Reading a nanobody interface on a phage DNA-binding domain

The surface our binder covers is mostly helical, with a little adjoining loop. It presents a mix of aromatic rings, aliphatic side chains and polar groups. It belongs to the target, a DNA-binding domain protein from an unclassified member of the Caudoviricetes, and the sequence shown may be just one domain of that protein. All structures and all shifts in binding described here come from computation, and none has been checked by experiment.

Target sequence: MNNEEVISLIKIYIDDHFAGSQSQYAESMNVSPQFVSAVLRNKKSPSKQMMEHIGVEKIVTTSYKSK

Starting nanobody: EVQLQASGGGLVQAGGSLRLSCAASRSISNSNSMGWYRQAPGKQRELVASILGSGNTVYPDSVKGRFAISRDNAENTVYLQMNSLKPEDTAVYYCNTFLRGRKSFWGQGTQVTVSS

This is the structural model for those sequences.
């Protein structure tokens, strides 16, 4: 799942549960409305609570290749 | 689709308690989150409690320490225990869930009225 798909799920959640109100969603997630806007513009990663409410988690992987 | 029915509201004096129930029409064991929301006349709907798939709970400061959400997956039911109720808690209370790829519908809420 890429960043755009995660953002789409967050938009669906905001629409379904807060009638599109980013300010009410932000208050519920204990973040600023500015932070929510930045997440929706793909400028910042969602908070842990924002991800957990839609059932996603951030995975960091490491790989190596020979030169 | 998931249908949710909230019940248990009523008239209570300030300082009193109520326990709300939310029965789901389908299994909620796969829900990413379950939440209680409220809407007072002329106000926007706000989250008052959520329980996540991890079991973690989230509350806004306005109810933290007074409200407690819990979930019984075997009974497909979510509860909201409301203690130390205040007149500003007066609202219609709704429950809903989030499942990826499924649409949920807001059912009728249950009226909670807290008198001074």

Numbering runs sequentially along each chain, without an antibody numbering scheme. At the start, the nanobody's CDR3 loop lies against target L9, Y13, H17 and I54. CDR1 meets target H53, I54 and G55, and CDR2 meets target Q49, E52 and H53. The framework also takes part, touching target Y13, D16, H17, F18, Q24 and S28.

Every swap is in the binder. Each design is made from the current lead, the best sequence so far, and compared with it. The starting nanobody is our first lead.

Design 1. S50K replaces a CDR2 serine that hydrogen-bonds to target H53. The variant's affinity is estimated to be lower than that of the current lead, so the swap is dropped. No reliable binding pose emerges. Serine makes its bond at short range, and a long, charged lysine probably cannot be accommodated in the same space.

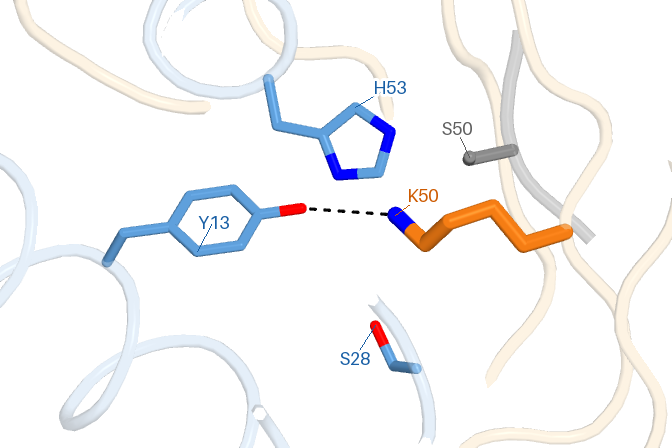
S50K near target Y13, S28 and H53, with the old side chain gray, the new one orange and target residues blue. Dashes in these pictures mark polar contacts in a single prediction; the text follows the consensus of the predictions, so the two can differ.

Design 2. F98L changes a CDR3 phenylalanine that rests against target Y13, H17 and I54. The predicted strength of binding shrinks, and F98 stays. The variant cannot be placed on the target with confidence. Leucine is still hydrophobic, but it lacks the broad, flat face that seems to suit a site lined with tyrosine and histidine rings.

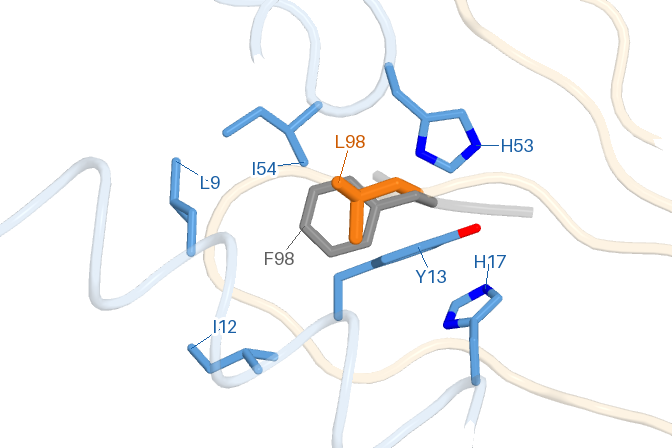
F98L among target L9, I12, Y13, H17, H53 and I54.

Design 3. S50Q returns to the serine bonded to target H53. The predicted direction for binding is downward, and the lead is unchanged. Again there is no trustworthy pose. Glutamine is neutral and can form hydrogen bonds, so the positive charge of lysine is unlikely to be the whole story at this position. Length is the more plausible common problem.

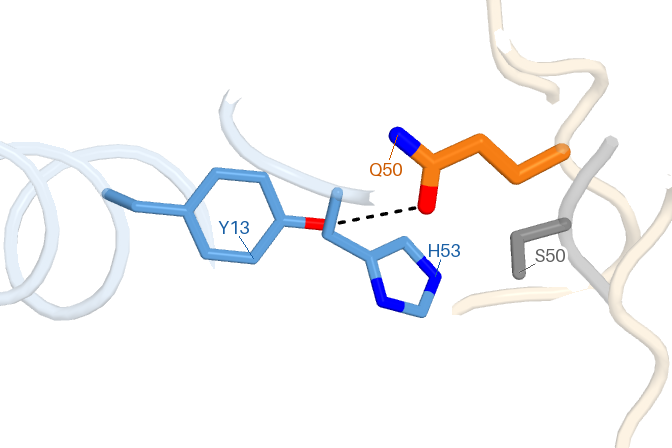
S50Q beside target Y13 and H53.

Design 4. N32I/S104T alters a CDR1 asparagine that touches target I54 and G55, and a CDR3 serine with no steady target contact. When the pair is introduced, predicted binding is greatly improved, and this becomes the current lead. Binder I32 keeps the same neighbors, while T104 now lies against target H17. Elsewhere, binder N96 trades packing against target H17 for a hydrogen bond to it, F98 reaches target H53, and R102 reaches target L9. Binder S33 loses its packing and backbone hydrogen bond with target H53. Isoleucine plausibly suits the nonpolar target I54 better than asparagine does, and threonine adds a methyl group beside a histidine ring. Because the swaps arrive together, we cannot divide the credit.

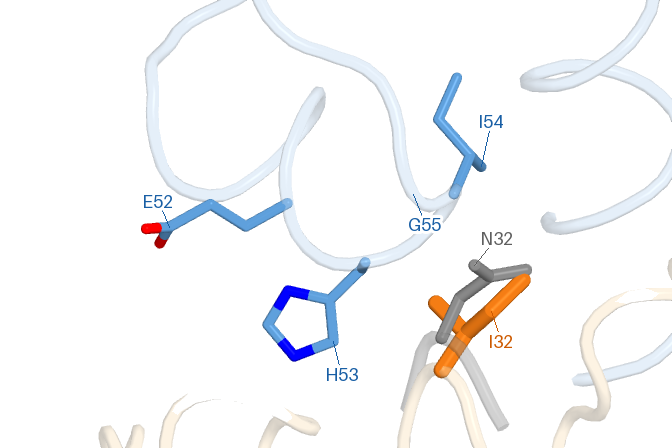
N32I next to target E52, H53, I54 and G55.

Design 5. S33T enlarges a CDR1 serine that now only grazes target Y13 and H53. Affinity is estimated to be close to that of the current lead, which we keep. Binder T33 settles against target H53, but F98 loses its contact with that histidine. The gain and the loss may simply cancel.

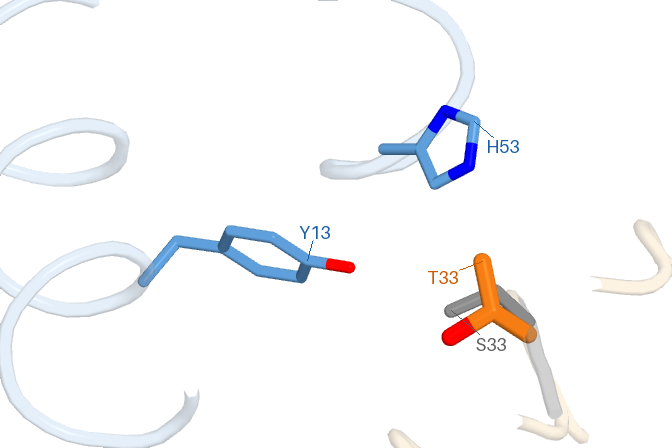
S33T with target Y13 and H53.

Design 6. S33R/T104I changes the same serine, at the fringe of target Y13 and H53, along with the threonine lying against target H17. The computed strength of binding shrinks sharply, and neither swap is kept. No dependable pose is found. Arginine may be too large for position 33, or position 104 may need the hydroxyl that isoleucine lacks. This design cannot separate the two explanations.

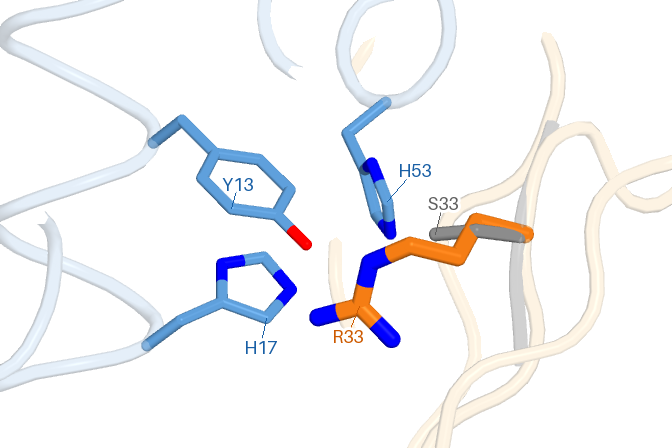
S33R, with the variant laid onto the earlier design's pose, near target Y13, H17 and H53.

Design 7. S33T/L52G combines threonine in place of the serine skimming target Y13 and H53 with a change to the CDR2 leucine that covers target E52 and H53. Predicted binding heads steeply downward, so the lead stands. The complex has no well-defined arrangement. Since S33T alone is about neutral, suspicion falls on L52G. Glycine removes the side chain's packing surface and may also loosen the loop.

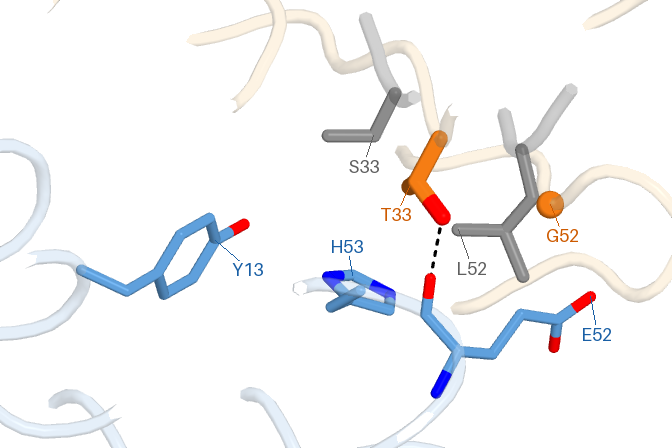
S33T and L52G with target Y13, E52 and H53.

Design 8. L52P changes only the leucine over target E52 and H53. With this swap, modelled binding is greatly weakened, and L52 is retained. Proline still touches both target residues, but other contacts shift. Binder S33 regains its packing and backbone hydrogen bond with target H53, and Q44 exchanges packing for a hydrogen bond with target Q24. Binder Y37 loses target F18, and R45 loses its bond to the backbone of target H17. Proline's short, rigid ring may reshape CDR2 and reseat the nanobody, at a cost to the framework contacts.

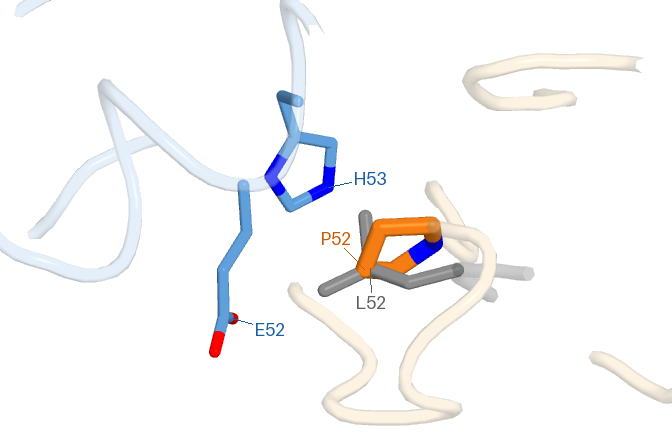
L52P against target E52 and H53.

Design 9. V58Y/T104Y puts tyrosines in place of the CDR2 valine touching target Q49 and H53 and the CDR3 threonine touching target H17. Affinity is estimated to be far lower than that of the current lead, and the pair is discarded. The prediction settles on no convincing pose. Both swaps put a large ring where a small side chain already meets the target, so crowding at either site is a reasonable guess.

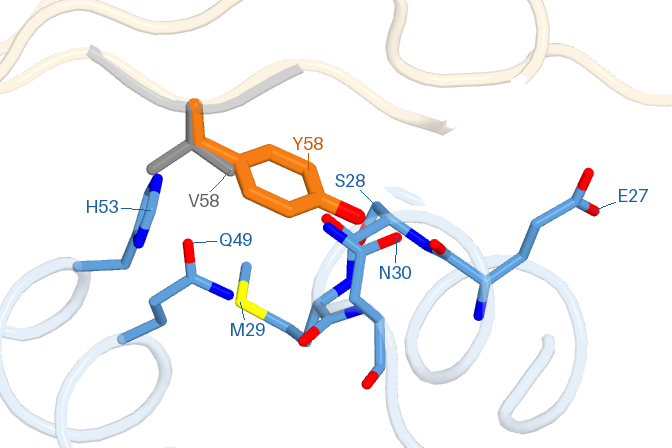
V58Y, with the variant laid onto the earlier design's pose, near target E27, S28, M29, N30, Q49 and H53.

Design 10. V58L lengthens the valine beside target Q49 and H53 by one carbon. The predicted strength of binding grows, and this is the new lead. Leucine keeps both contacts and extends to target M29. In addition, binder I32 now touches target H53, and T104 touches target D16. The likely benefit is reach, which lets a hydrophobic side chain meet a methionine that valine falls short of.

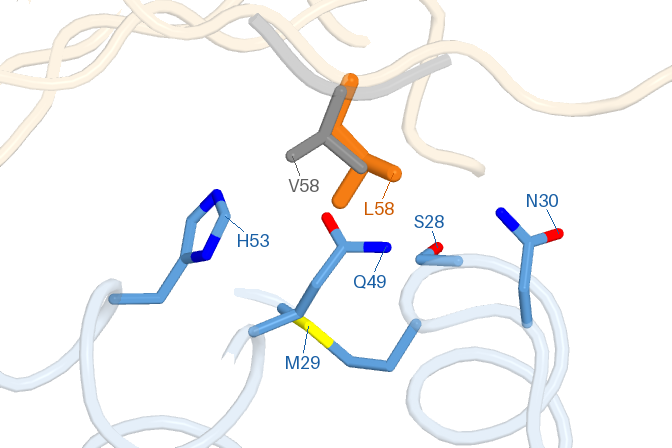
V58L among target S28, M29, N30, Q49 and H53.

Design 11. M34N/G101T changes one residue in CDR1 and one in CDR3, neither in steady contact with the target. The predicted direction is upward, and both swaps are carried into the lead. The new residues make no steady contact either, so the interface contacts do not explain the gain. An effect on loop shape is possible, but we cannot assign it to either swap.

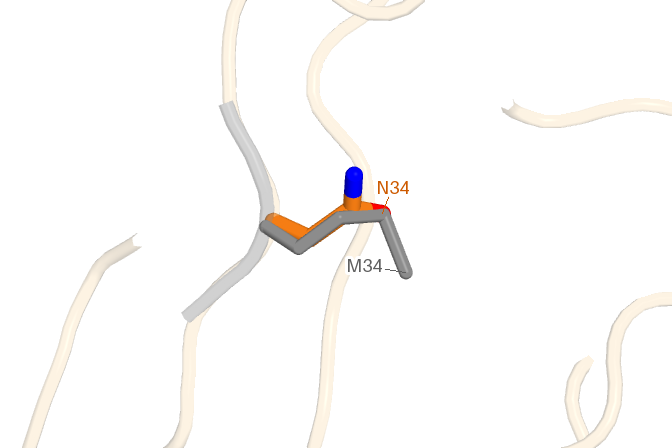
M34N, with no target residue close enough to be drawn.

Design 12. N96P replaces the CDR3 asparagine that hydrogen-bonds to target H17. When it enters the current lead, binding is predicted to weaken greatly, so N96 stays. No credible pose results. Proline has no side-chain group for that bond, and it also restricts the backbone at the base of CDR3. Either effect could matter.

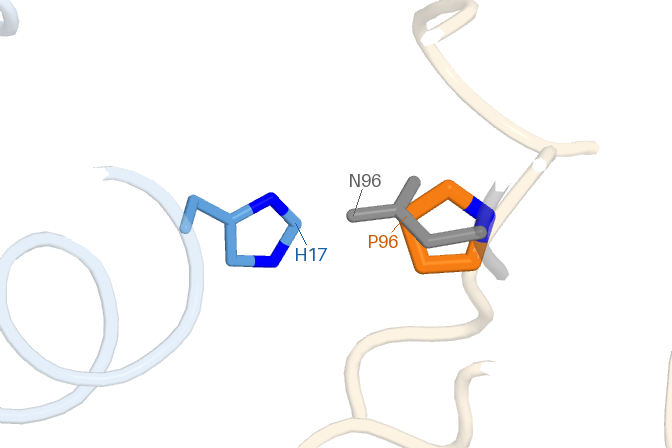
N96P beside target H17.

Design 13. L52R/L58Q makes both CDR2 leucines polar, the first lying over target E52 and H53 and the second against target M29, Q49 and H53. Estimated affinity is far below that of the current lead, and both leucines remain. Yet the variant is rich in polar contacts. Binder R52 keeps the old packing, forms a salt bridge with target E52, and hydrogen-bonds to target Q49 and H53. Binder Q58 bonds to target Q49 and the backbone of target S28, and N56 bonds to target E52. Lost are the nonpolar contacts at position 58 and a bond from binder R102 to the backbone of target G55. Polar groups must shed water to pair up, and the new bonds may not repay that cost or the lost packing.

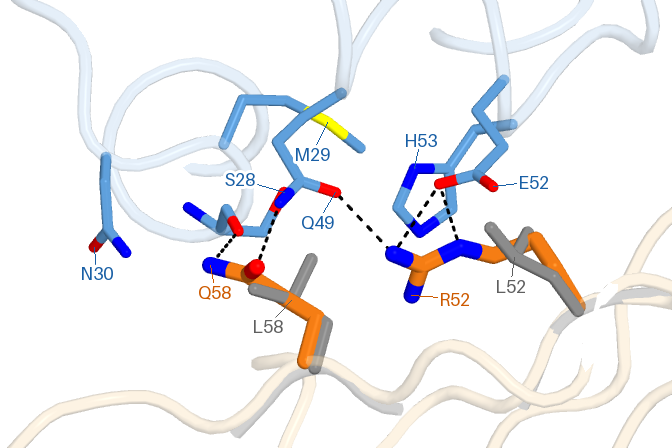
L52R and L58Q with target S28, M29, N30, Q49, E52 and H53.

Design 14. L52T/N96H replaces the leucine covering target E52 and H53 and the asparagine bonded to target H17. The modelled strength of binding falls a long way, and we keep the lead. The variant's placement on the target is uncertain. Threonine offers less nonpolar surface than leucine, and histidine is bulkier than asparagine, with different hydrogen-bond geometry. Either or both could be responsible.

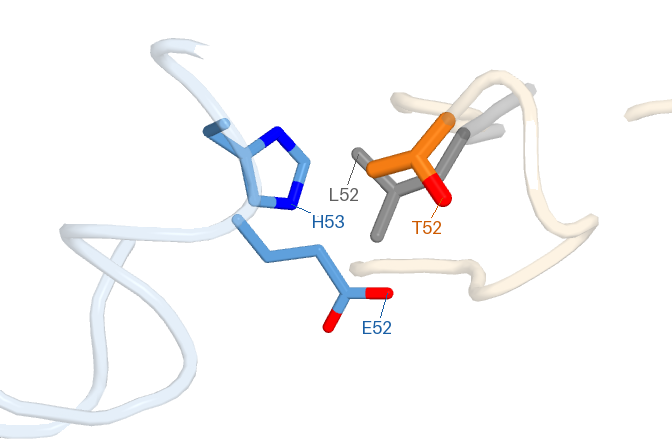
L52T near target E52 and H53.

Design 15. N34L/L58V changes the CDR1 asparagine, which has no steady target contact, and restores valine in place of the leucine touching target M29, Q49 and H53. The predicted direction is downward, so the pair is set aside. Binder L34 makes no steady contact, and V58 keeps target Q49 and H53 but no longer reaches target M29. That agrees with design 10, although N34L may contribute too.

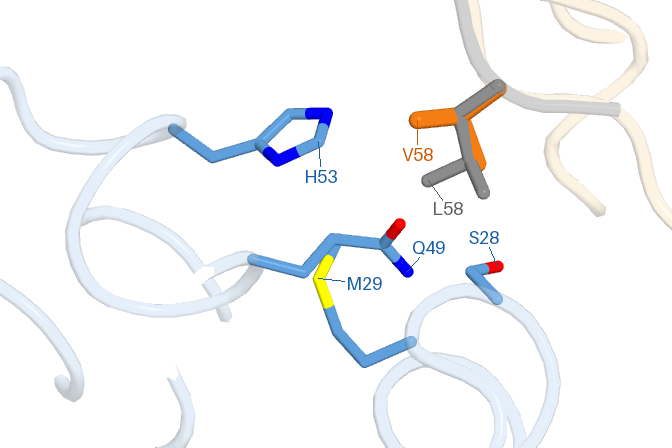
L58V with target S28, M29, Q49 and H53.

Design 16. S33T is applied to the present lead, where the serine still only brushes target Y13 and H53. Predicted binding is left essentially unchanged, and the swap is not adopted. Threonine again rests against target H53, this time with no contact lost elsewhere. The extra contact itself therefore appears to be worth little.

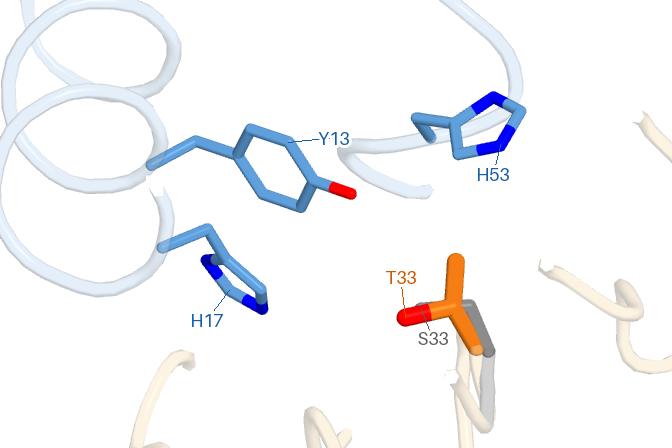
S33T near target Y13, H17 and H53.

Design 17. F98I replaces the phenylalanine, which by now touches target Y13, H17, H53 and I54. The variant's affinity is estimated to be far lower than that of the current lead, and F98 is kept. No pose can be assigned with confidence. Isoleucine branches close to the backbone and has no ring, so it probably cannot span these target residues.

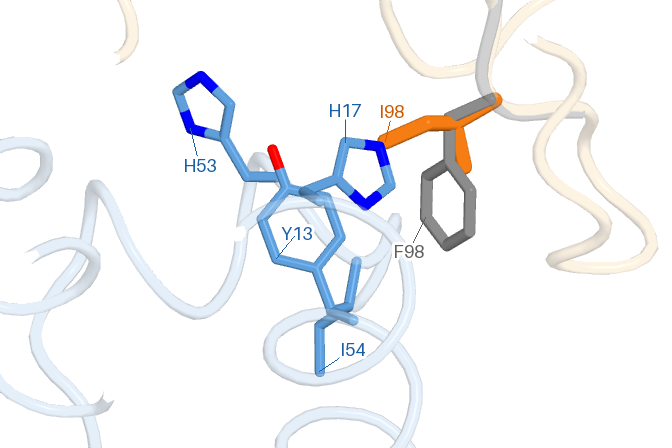
F98I, with the variant laid onto the earlier design's pose, among target Y13, H17, H53 and I54.

Design 18. F98L puts leucine in place of the same ring between target Y13, H17, H53 and I54. The expected strength of binding shrinks, and the lead holds. Unlike design 2, this variant yields a pose we can inspect. Leucine touches only target Y13, leaving the histidines and I54 out of reach. This supports the inference that the ring's size and shape matter beyond its hydrophobicity.

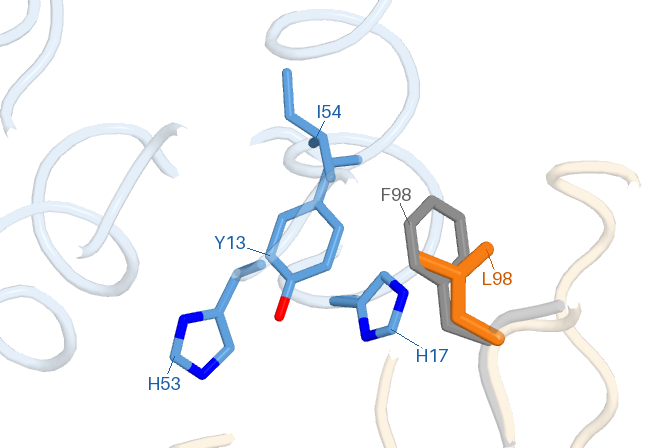
F98L with target Y13, H17, H53 and I54.

Design 19. L58I/T104S makes two conservative changes, to the leucine against target M29, Q49 and H53, and to the threonine that touches target D16 and H17 and now hydrogen-bonds to D16. Predicted binding turns sharply downward, and neither swap is kept. Binder I58 misses target M29, and S104 is only faintly in touch with target D16 and H17. Binder S50 gains packing against target H53, but F98 loses target I54, and W106 loses its bond to the backbone of target D16. Moving one branch point and removing one methyl group may loosen both sides of the interface, though their separate effects are unknown.

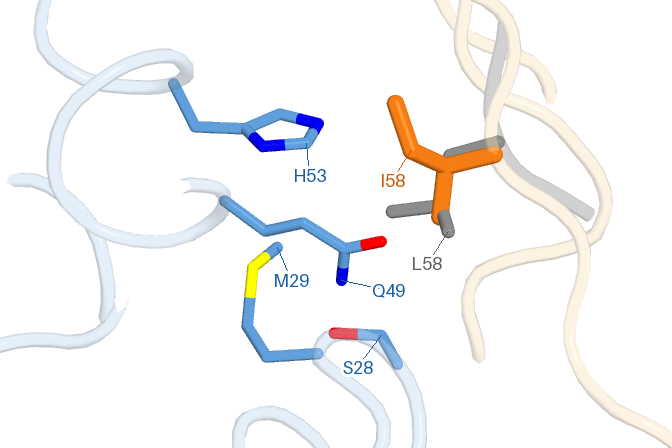
L58I beside target S28, M29, Q49 and H53.

The best design overall is design 11, which carries N32I/M34N/V58L/G101T/S104T. It is predicted to bind far better than the starting nanobody, and its interface is modelled with confidence.

Final nanobody: EVQLQASGGGLVQAGGSLRLSCAASRSISNSISNGWYRQAPGKQRELVASILGSGNTLYPDSVKGRFAISRDNAENTVYLQMNSLKPEDTAVYYCNTFLRTRKTFWGQGTQVTVSS

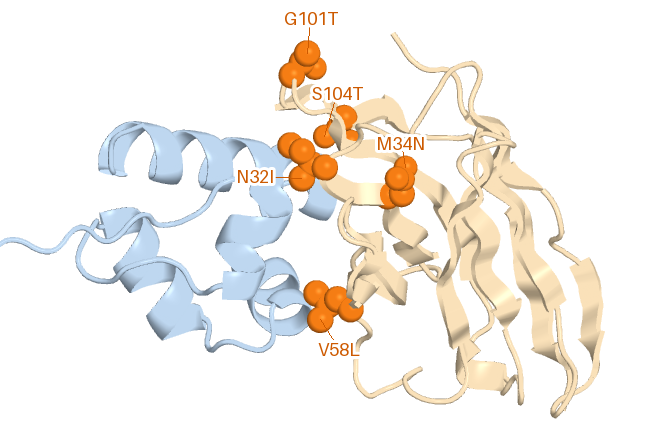
The whole final complex, with the target pale blue, the binder pale orange and the side chains that differ from the start shown as orange spheres.

What does this target want from a binder? The predictions favor close, well-shaped packing around target H17 and H53, supported by short polar side chains. At binder position 98 they favor phenylalanine, whose ring spans both histidines along with target Y13 and I54. In CDR2 they favor leucine at 52, over target E52 and H53, and leucine at 58, the only residue tried there that is seen to reach target M29. Binder S50 and N96 supply compact hydrogen bonds to target H53 and H17 respectively.

Binder I32, against target H53, I54 and G55, and T104, against target D16 and H17, are favored as a pair. So are N34 and T101, for reasons the contacts do not reveal. Position 33 accepts serine or threonine about equally. Binder R102 and the framework residues Y37, Q44, R45, L47 and W106 complete the modelled interface, and framework E46 sits near the like-charged target E27, but none of these was varied.

The predictions argue against long side chains at binder position 50, aliphatic replacements at 98, and proline at 52 or 96. Paired swaps that put bulky residues at 33, 58 or 104 also fare badly, as does exchanging both CDR2 leucines for polar residues. On this surface, the predictions favor preserving a snug nonpolar fit over adding hydrogen bonds and salt bridges at its expense.